The binder covers two neighboring surfaces of a DUF2577 family protein from Clostridioides mangenotii: a largely hydrophobic face of the N-terminal helix, and a patch of strands and loops where nonpolar side chains lie among asparagines and tyrosines.

Target sequence: MSDPFNELHEMIREAGKYYNYNPIHIGKVRKINPLEIDATINASNMTLYKNNLQINSLLNLSNEYINTTLNINDEVLMYHNGEKFIVICKVVDA

The binder has three helices, and the second supplies most of the interface.

Starting sequence: MSYEENLRRTTRLFRRLERRARRRGDEEEYERLNSDLLSFLLVVEGAKDADPFFQRAMDLLEKMLRQ

The predicted pose of the binder on its target:
């Protein structure tokens, strides 16, 4: 007799293999340590926690030539790879 | 039932389970539910006919709430 938690998870995982959804999302940094990002996903306001996230290894660098440190209220471009939201870069108004 | 109403109802059931997990101090279950909700939202956004998917999800979520 299957566990409904596992059954739900498996249903979602299997469906995700076949549907073409928009992988590009904009988020807003809510908290830094640990990293939390707010985003609207399919008209629902969601908080993305550390276990939902990966970050571009070039973020949170600060040196003479580049400063990619994430700060609260920064907007970020994210790519969903099927399992996690990958934080790619900060975005700003032109 | 409209897509928007299905989405609202299903999300509400997920949130009830999340709150229950927090009251029980089960952070691992909370994280699992939160991740499943995120994935669910993406899947139903991509689906052309999401009604059977919504119905099955609500059935499973209601079963989980009775545990």
């Amino acid at each position: 007799m299957s566990d409904p938690f596992n059954e739900l998870h498996e249903m979602i995982r299997e469906a995700g293999k076949y549907y073409n959804y928009n992988p590009i999302h904009i988020g807003k940094v809510r908290k830094i340590n640990p990293l939390e990002i707010d985003a609207t996903i399919n008209a629902s306001n969601m908080t993305l926690y550390k276990n939902n996230l990966q970050i571009n290894s070039l973020l949170n660098l600060s040196n003479e030539y580049i400063n990619t440190t994430l700060n609260i209220n920064d907007e970020v471009l994210m790519y969903h790879n099927g399992e996690k939201f990958i934080v790619i870069c900060k975005v700003v108004d032109a | 039932m409209s897509y928007e109403e299905n989405l609202r109802r299903t999300t509400r059931l997920f949130r009830r389970l999340e709150r229950r997990a927090r009251r029980r101090g089960d952070e691992e279950e909370y994280e699992r539910l939160n991740s499943d909700l995120l994935s669910f939202l993406l899947v139903v956004e991509g689906a052309k006919d999401a009604d059977p998917f919504f119905q099955r999800a609500m059935d499973l979520l209601e079963k989980m709430l009775r545990q």

All structures and effects on binding described here are computed, and none has been tested experimentally. Each mutant is compared with the parent sequence, the best design so far, and its mutations are carried forward only if it improves on that parent.

How does predicted affinity change with L37F and G46A? It holds steady, so the parent sequence stays. On binder helix 2, Phe37 rests against target Met46 as leucine does. Ala46 meets target Tyr19 and Tyr21, which glycine only grazes, but the pair brings no net gain.

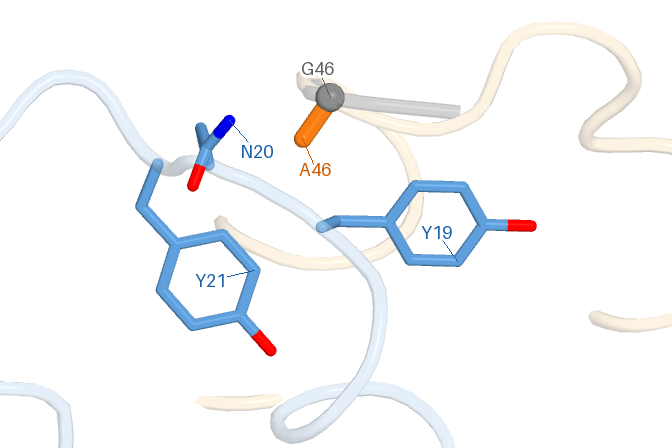
G46A beside target Tyr19, Asn20 and Tyr21, with the old residue gray, the new one orange and the target blue. Only one of the repeated predictions is pictured each time, with dashes for its possible hydrogen bonds; the discussion ignores those that don't recur across predictions.

After N34H and V43I, how well does this binder bind? Better than before, by prediction, and both mutations are kept. In helix 2, His34 retains contact with target Tyr49 and adds a hydrogen bond to the Thr47 backbone. Ile43 extends valine's contact with target Ala15 to Ile12, Gly16, Tyr19 and Tyr21. Its extra carbon may fill this hydrophobic patch better, though either mutation could be responsible.

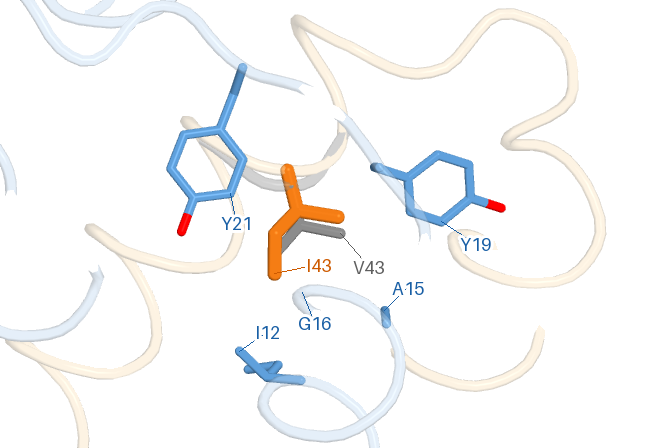
V43I among target Ile12, Ala15, Gly16, Tyr19 and Tyr21.

Should F14S and E31K go into the affinity-maturation round? No; they are predicted to undermine binding severely, and the binder cannot be placed reliably. In the parent, Phe14 of helix 1 lies against target Leu8, and Glu31 against target Asn51. Losing the aromatic ring may remove hydrophobic support, but the charge reversal could also matter.

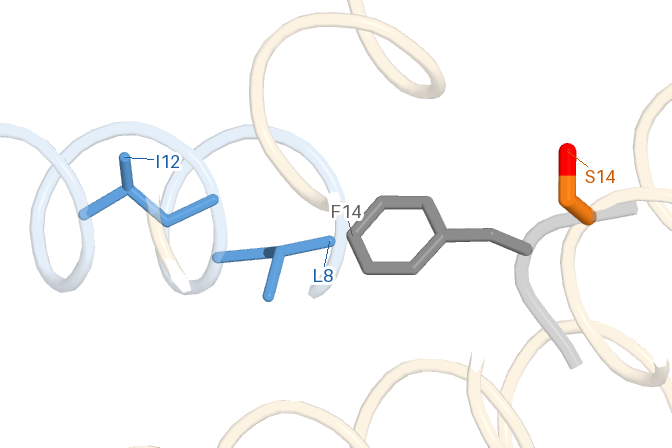
F14S, laid onto the parent's pose, near target Leu8 and Ile12.

What happens to predicted affinity with F14A and L41I? It falls sharply. Binder Ala14 loses hold of target Leu8. Binder Leu41 nestles against target Asn42, Ser44 and Met46 and hydrogen-bonds to Asn42 through its backbone, whereas isoleucine makes no lasting contact. Branching close to the backbone may fit poorly here, although the missing phenylalanine could suffice to explain the fall.

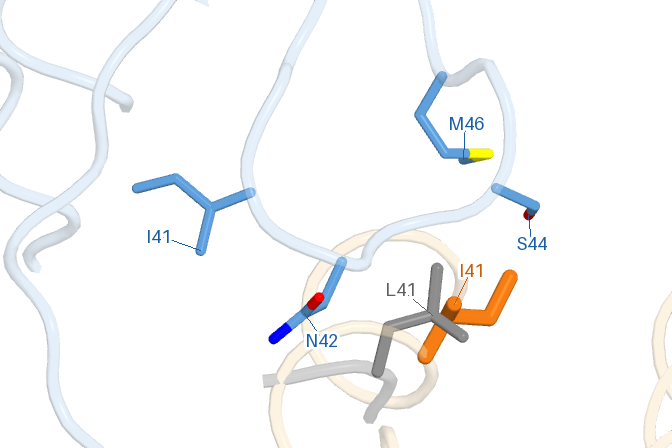
L41I beside target Ile41, Asn42, Ser44 and Met46.

How well does the binder bind after E29K and L60A? It is expected to bind less well. Binder residue 29 still touches target Phe5. On helix 3, Leu60 spans target Pro4, Glu7 and Leu8, but alanine reaches only Leu8, and binder Arg56 loses its salt bridge to target Glu7. Thinner coverage of the target helix is a plausible cause.

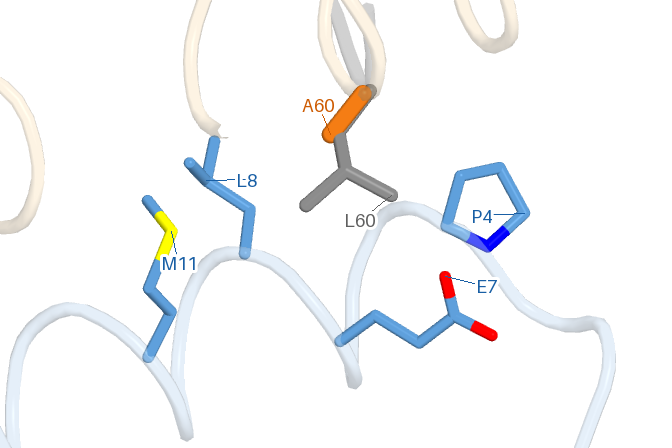
L60A facing target Pro4, Glu7, Leu8 and Met11.

Do Y3F and A57V belong in the affinity-maturation round? They are optional; predicted binding seems unaffected, and the parent sequence stands. Lacking a hydroxyl, binder Phe3 gives up the hydrogen bond to target Asn42. Val57, like alanine, only brushes target Leu8 and Met11. The binder's Arg56 salt bridge disappears here too, suggesting that neither polar link is essential.

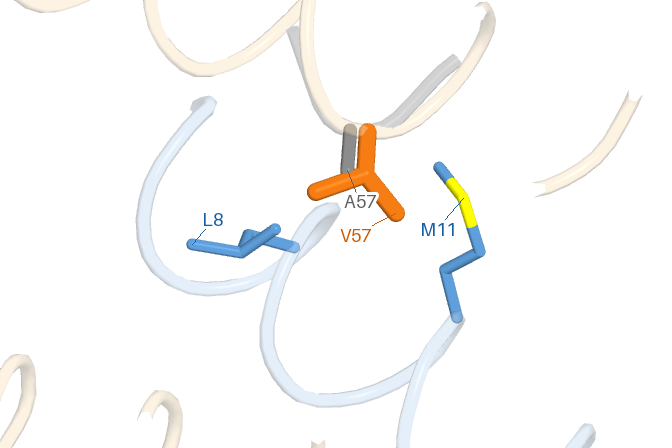
A57V near target Leu8 and Met11.

How does predicted affinity respond to A47M and F53M? It rises, and this mutant becomes the parent sequence. In the binder's loop, Met47 touches target Tyr19 as alanine does, while Met53 on helix 3 inherits contacts with target Met11, Ile12 and Ala15. Flexible methionines may fit these surfaces more snugly, but the unchanged partners leave the gain unexplained.

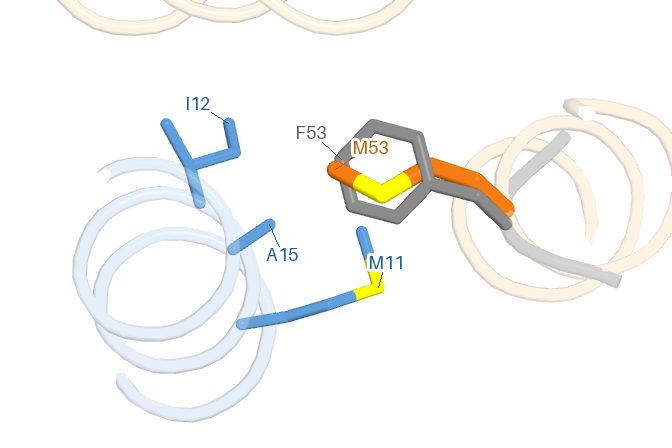
F53M against target Met11, Ile12 and Ala15.

With R22A, I43V and M64I, how well does the binder bind? Far less well, by prediction, with no dependable arrangement of the complex. The parent's Arg22 only skims target Tyr49, while its Met64 covers target Pro4, Phe5 and Leu8. Shortening binder Ile43 may sacrifice its broad contact with target Ile12, Ala15, Gly16 and Tyr21, though the effects cannot be separated.

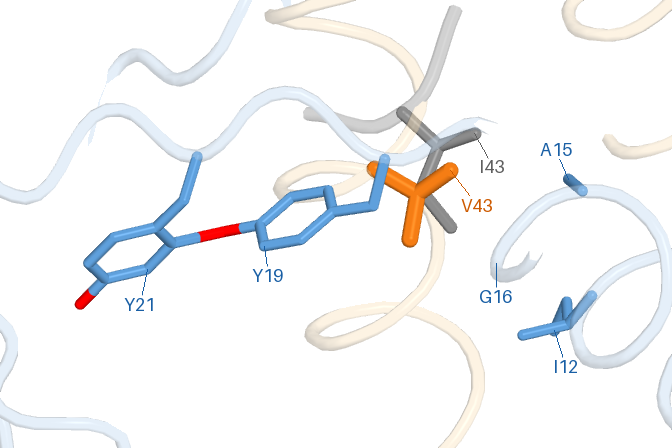
I43V among target Ile12, Ala15, Gly16, Tyr19 and Tyr21.

Should affinity maturation take up H34N, D36T and M47W? No; modeled binding is much weaker. Binder Asn34 keeps histidine's contacts, and Trp47 adds target Ala15 to Tyr19. Thr36, however, trades aspartate's hydrogen bond to target His9 and contact with Ile12 for Phe5 and Leu8. Binder Arg32 also loses its hydrogen bond to target Asn6, so disrupted polar pairing may contribute.

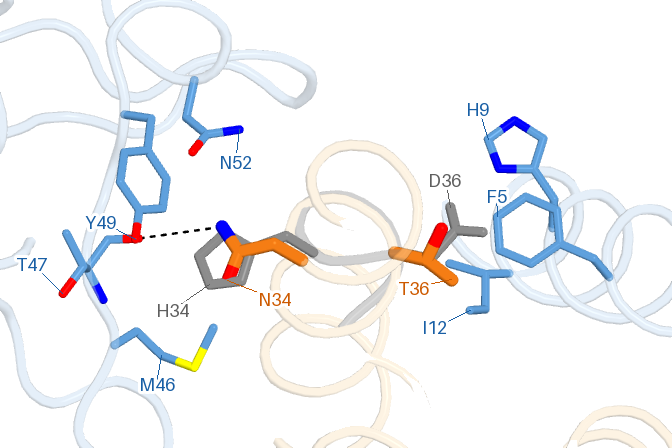
H34N and D36T with target Phe5, His9, Ile12, Thr47 and Tyr49.

What do E29T, V44T and G46A do to predicted affinity? It rises, and all three join the parent sequence. Binder Thr29 keeps the contact with target Phe5. Thr44 is about the size of valine, but its hydroxyl allows a hydrogen bond to target Asn42, which valine hardly reaches. Ala46 settles against target Tyr21. The new bond is an appealing explanation, though no mutant isolates it.

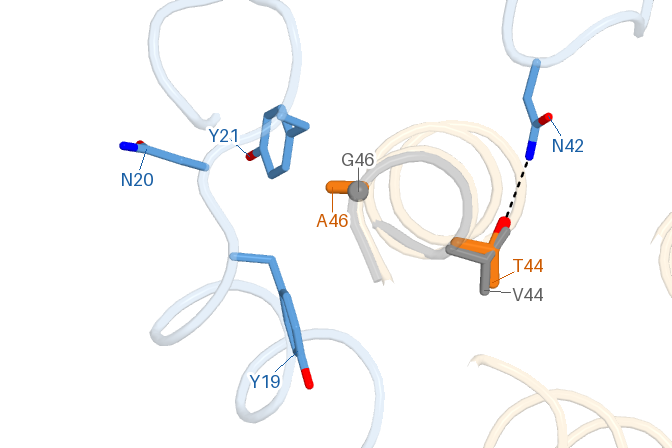
G46A and V44T beside target Tyr19, Asn20, Tyr21 and Asn42.

After L38A and M53Y, how well does this binder bind? It is expected to bind far less well. Midway along helix 2, Leu38 touches target Met46, Leu48 and Asn52; alanine meets Met46 and Phe85 instead. Binder Tyr53 loses target Ile12, and hydrogen bonds to target Tyr49 and Asn52 vanish. Packing may suffer on both target surfaces.

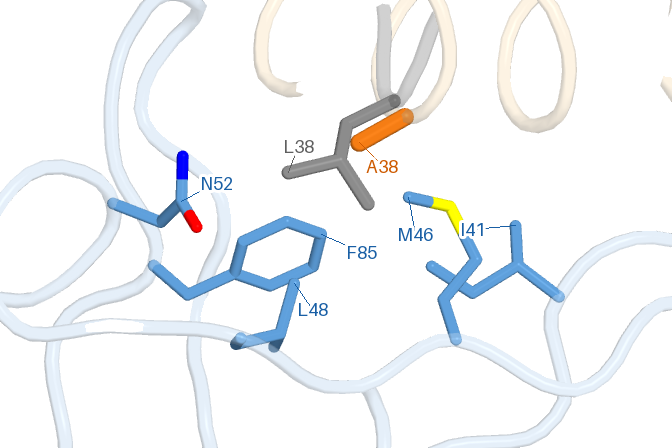
L38A among target Ile41, Met46, Leu48, Asn52 and Phe85.

Should R32Y and L38N enter the affinity-maturation round? No; they are predicted to weaken binding greatly. Binder Arg32 lies along target Phe5 and His9 and hydrogen-bonds to Asn6, whereas tyrosine keeps only Phe5. Binder Asn38 retains only target Met46, its amide probably ill suited to that greasy site. Helix 1 also loses links to target Asn42 and Asn45.

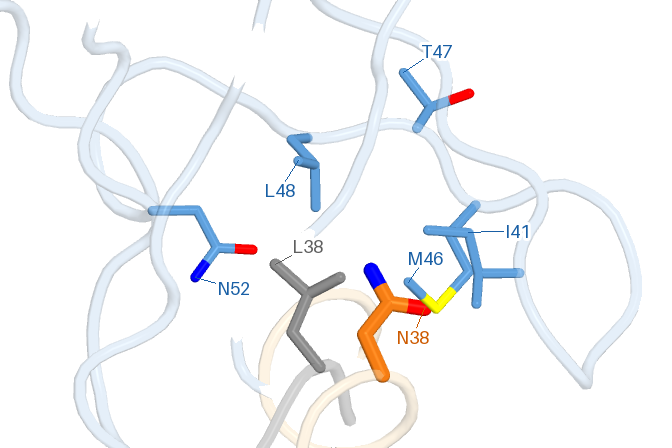
L38N among target Ile41, Met46, Thr47, Leu48 and Asn52.

How does predicted affinity change with S35L and L38Y? It drops steeply, and no trustworthy binding geometry emerges. Leucine cannot reproduce the hydrogen bond from binder Ser35 to target Asn52, and tyrosine may be too bulky for the space that binder Leu38 occupies.

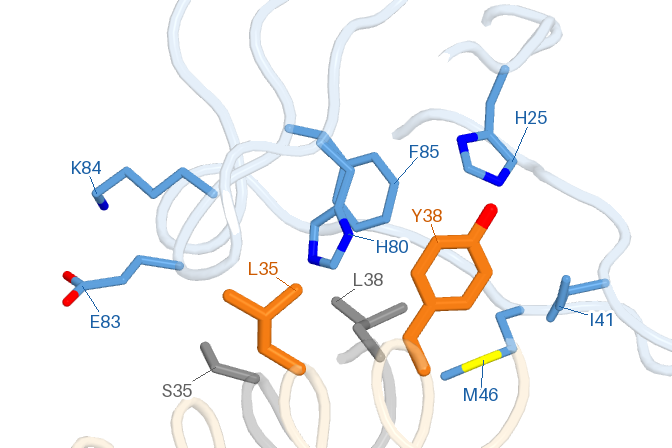
L38Y and S35L near target His25, Ile41, Met46, His80 and Phe85.

How well does the binder bind with L38I, L41F and L42Q? Much less well, by prediction, and its position becomes uncertain. All three parent leucines face the target strands, with Leu42 against target Tyr21, Ile41 and His80. Altering branching, bulk and polarity together probably spoils that hydrophobic fit.

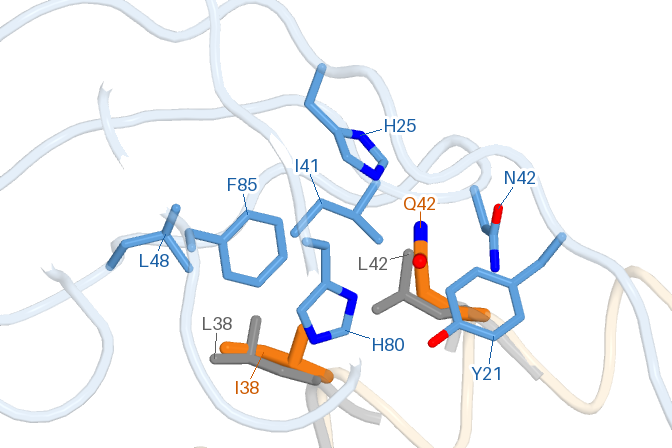
L42Q and L38I near target Tyr21, Ile41, Leu48, His80 and Phe85.

Are R32E, D36K and E45V candidates for affinity maturation? No; computed binding deteriorates badly. Binder Glu32 and Lys36 still touch the target helix, but the hydrogen bonds to its Asn6 and His9 are gone. Val45 meets target Asn42 as glutamate does. Swapping the charges preserves their sum, yet their placement appears to matter.

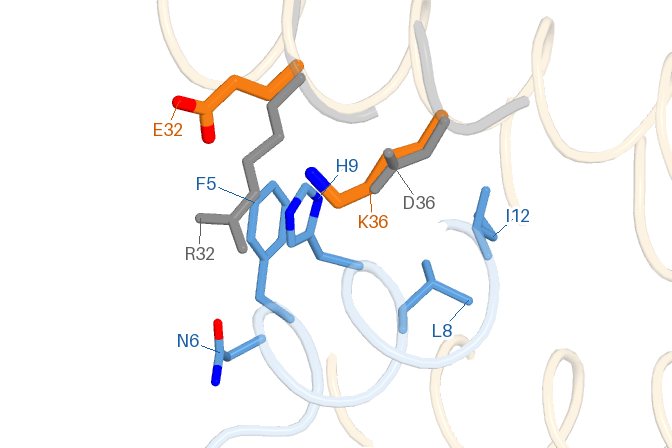
D36K and R32E facing target Phe5, Asn6, Leu8, His9 and Ile12.

Where does predicted affinity go with L7M and R32W? It falls a long way. Binder Trp32 covers target Phe5 and His9 but lacks arginine's hydrogen bond to Asn6, and Met7 scarcely reaches target Asn42, leucine's partner. Tyrosine, glutamate and tryptophan all forfeit the Asn6 bond, which suggests that it matters, although each comes with other mutations.

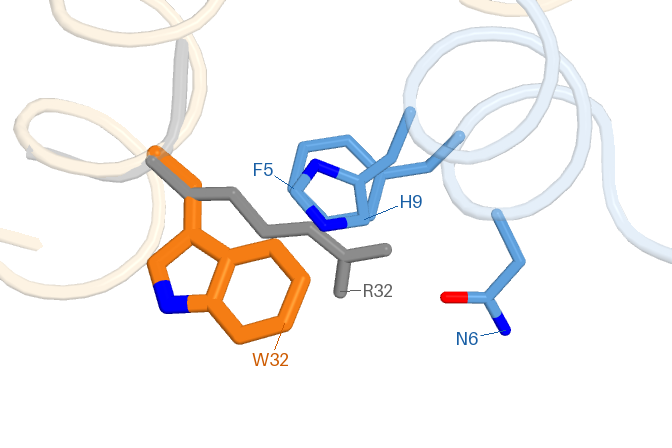
R32W beside target Phe5, Asn6 and His9.

After F40A and L60M, how well does this binder bind? It is predicted to bind far less well. Binder Phe40 presses against target Ile12, which alanine can hardly reach. Met60 keeps target Glu7 and Leu8 while exchanging Pro4 for Met11. A cavity left by the ring is a reasonable, unproven explanation.

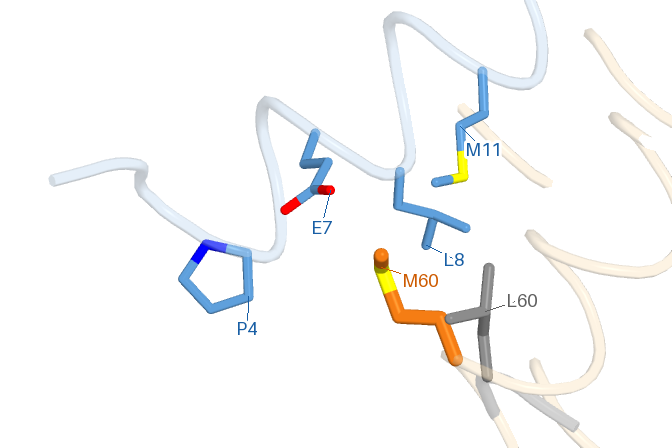
L60M facing target Pro4, Glu7, Leu8 and Met11.

Should M1P, H34N and M53F go into the affinity-maturation round? No; they are expected to cut binding substantially. Binder residue 1 stays clear of the target, and Phe53 has methionine's partners. Asn34 exchanges the target's Thr47 backbone and Tyr49 for a hydrogen bond to Asn52. Undoing parts of two earlier gains may account for the loss.

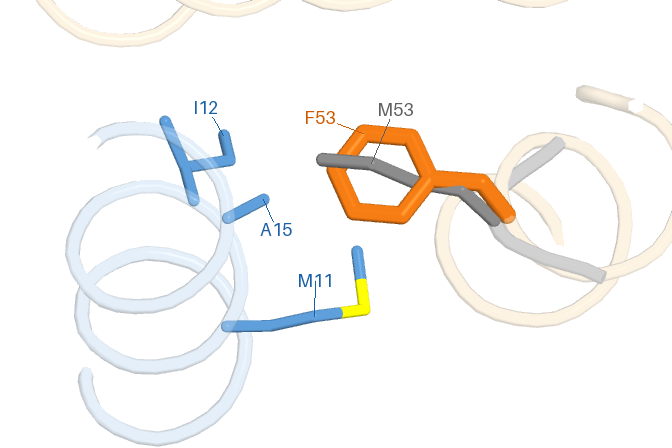
M53F against target Met11, Ile12 and Ala15.

What happens to predicted affinity with L37F and M64I? It stays about level, and the parent sequence is retained. Binder Phe37 still meets target Met46, and Ile64 covers target Pro4 and Phe5 as methionine does. Both positions seem to tolerate these hydrophobic exchanges.

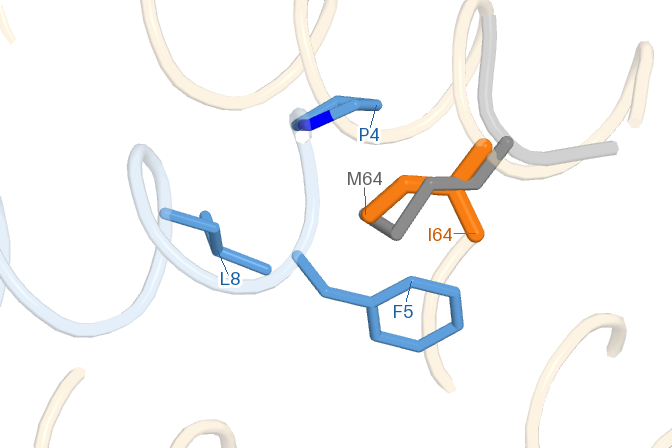
M64I beside target Pro4, Phe5 and Leu8.

The best design carries E29T, N34H, V43I, V44T, G46A, A47M and F53M. It is predicted to bind far better than the starting sequence, through a confidently modeled interface.

Final sequence: MSYEENLRRTTRLFRRLERRARRRGDEETYERLHSDLLSFLLITEAMKDADPMFQRAMDLLEKMLRQ

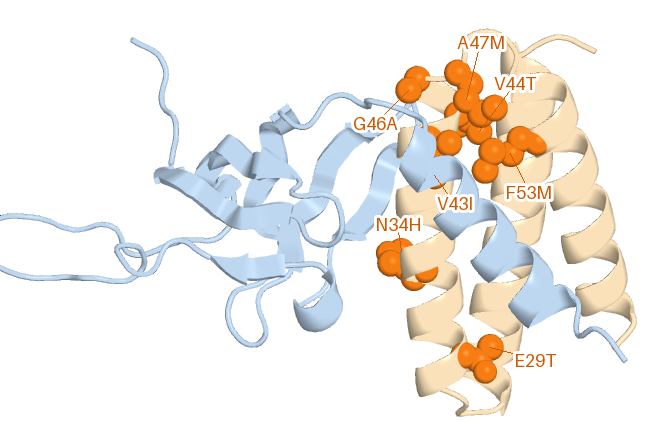
The final complex, with the target pale blue, the binder pale orange and side chains that differ from the start as orange spheres.

What does this target want from a binder? The predictions favor a hydrophobic center on helix 2: leucines at 38, 41 and 42 against the target strands, Phe40 on target Ile12, and Ile43 between the target helix and Tyr21. Binder Phe14 and Leu60 cover target Leu8, while methionines at 47 and 53 and alanine at 46 extend the nonpolar surface. Around this center, the favored polar partners are binder Arg32 for target Asn6, Asp36 for His9, His34 for the Thr47 backbone, Ser35 for Asn52 and Thr44 for Asn42.

Because the mutations come in groups, individual roles remain inferences. Binder positions 3, 37, 57 and 64 appear to accept conservative changes. The predictions argue against shrinking Phe14, Phe40 or Leu60, reshaping the central leucines or making them polar, and replacing Arg32 or Asp36 with side chains that touch the target but give up the hydrogen bond.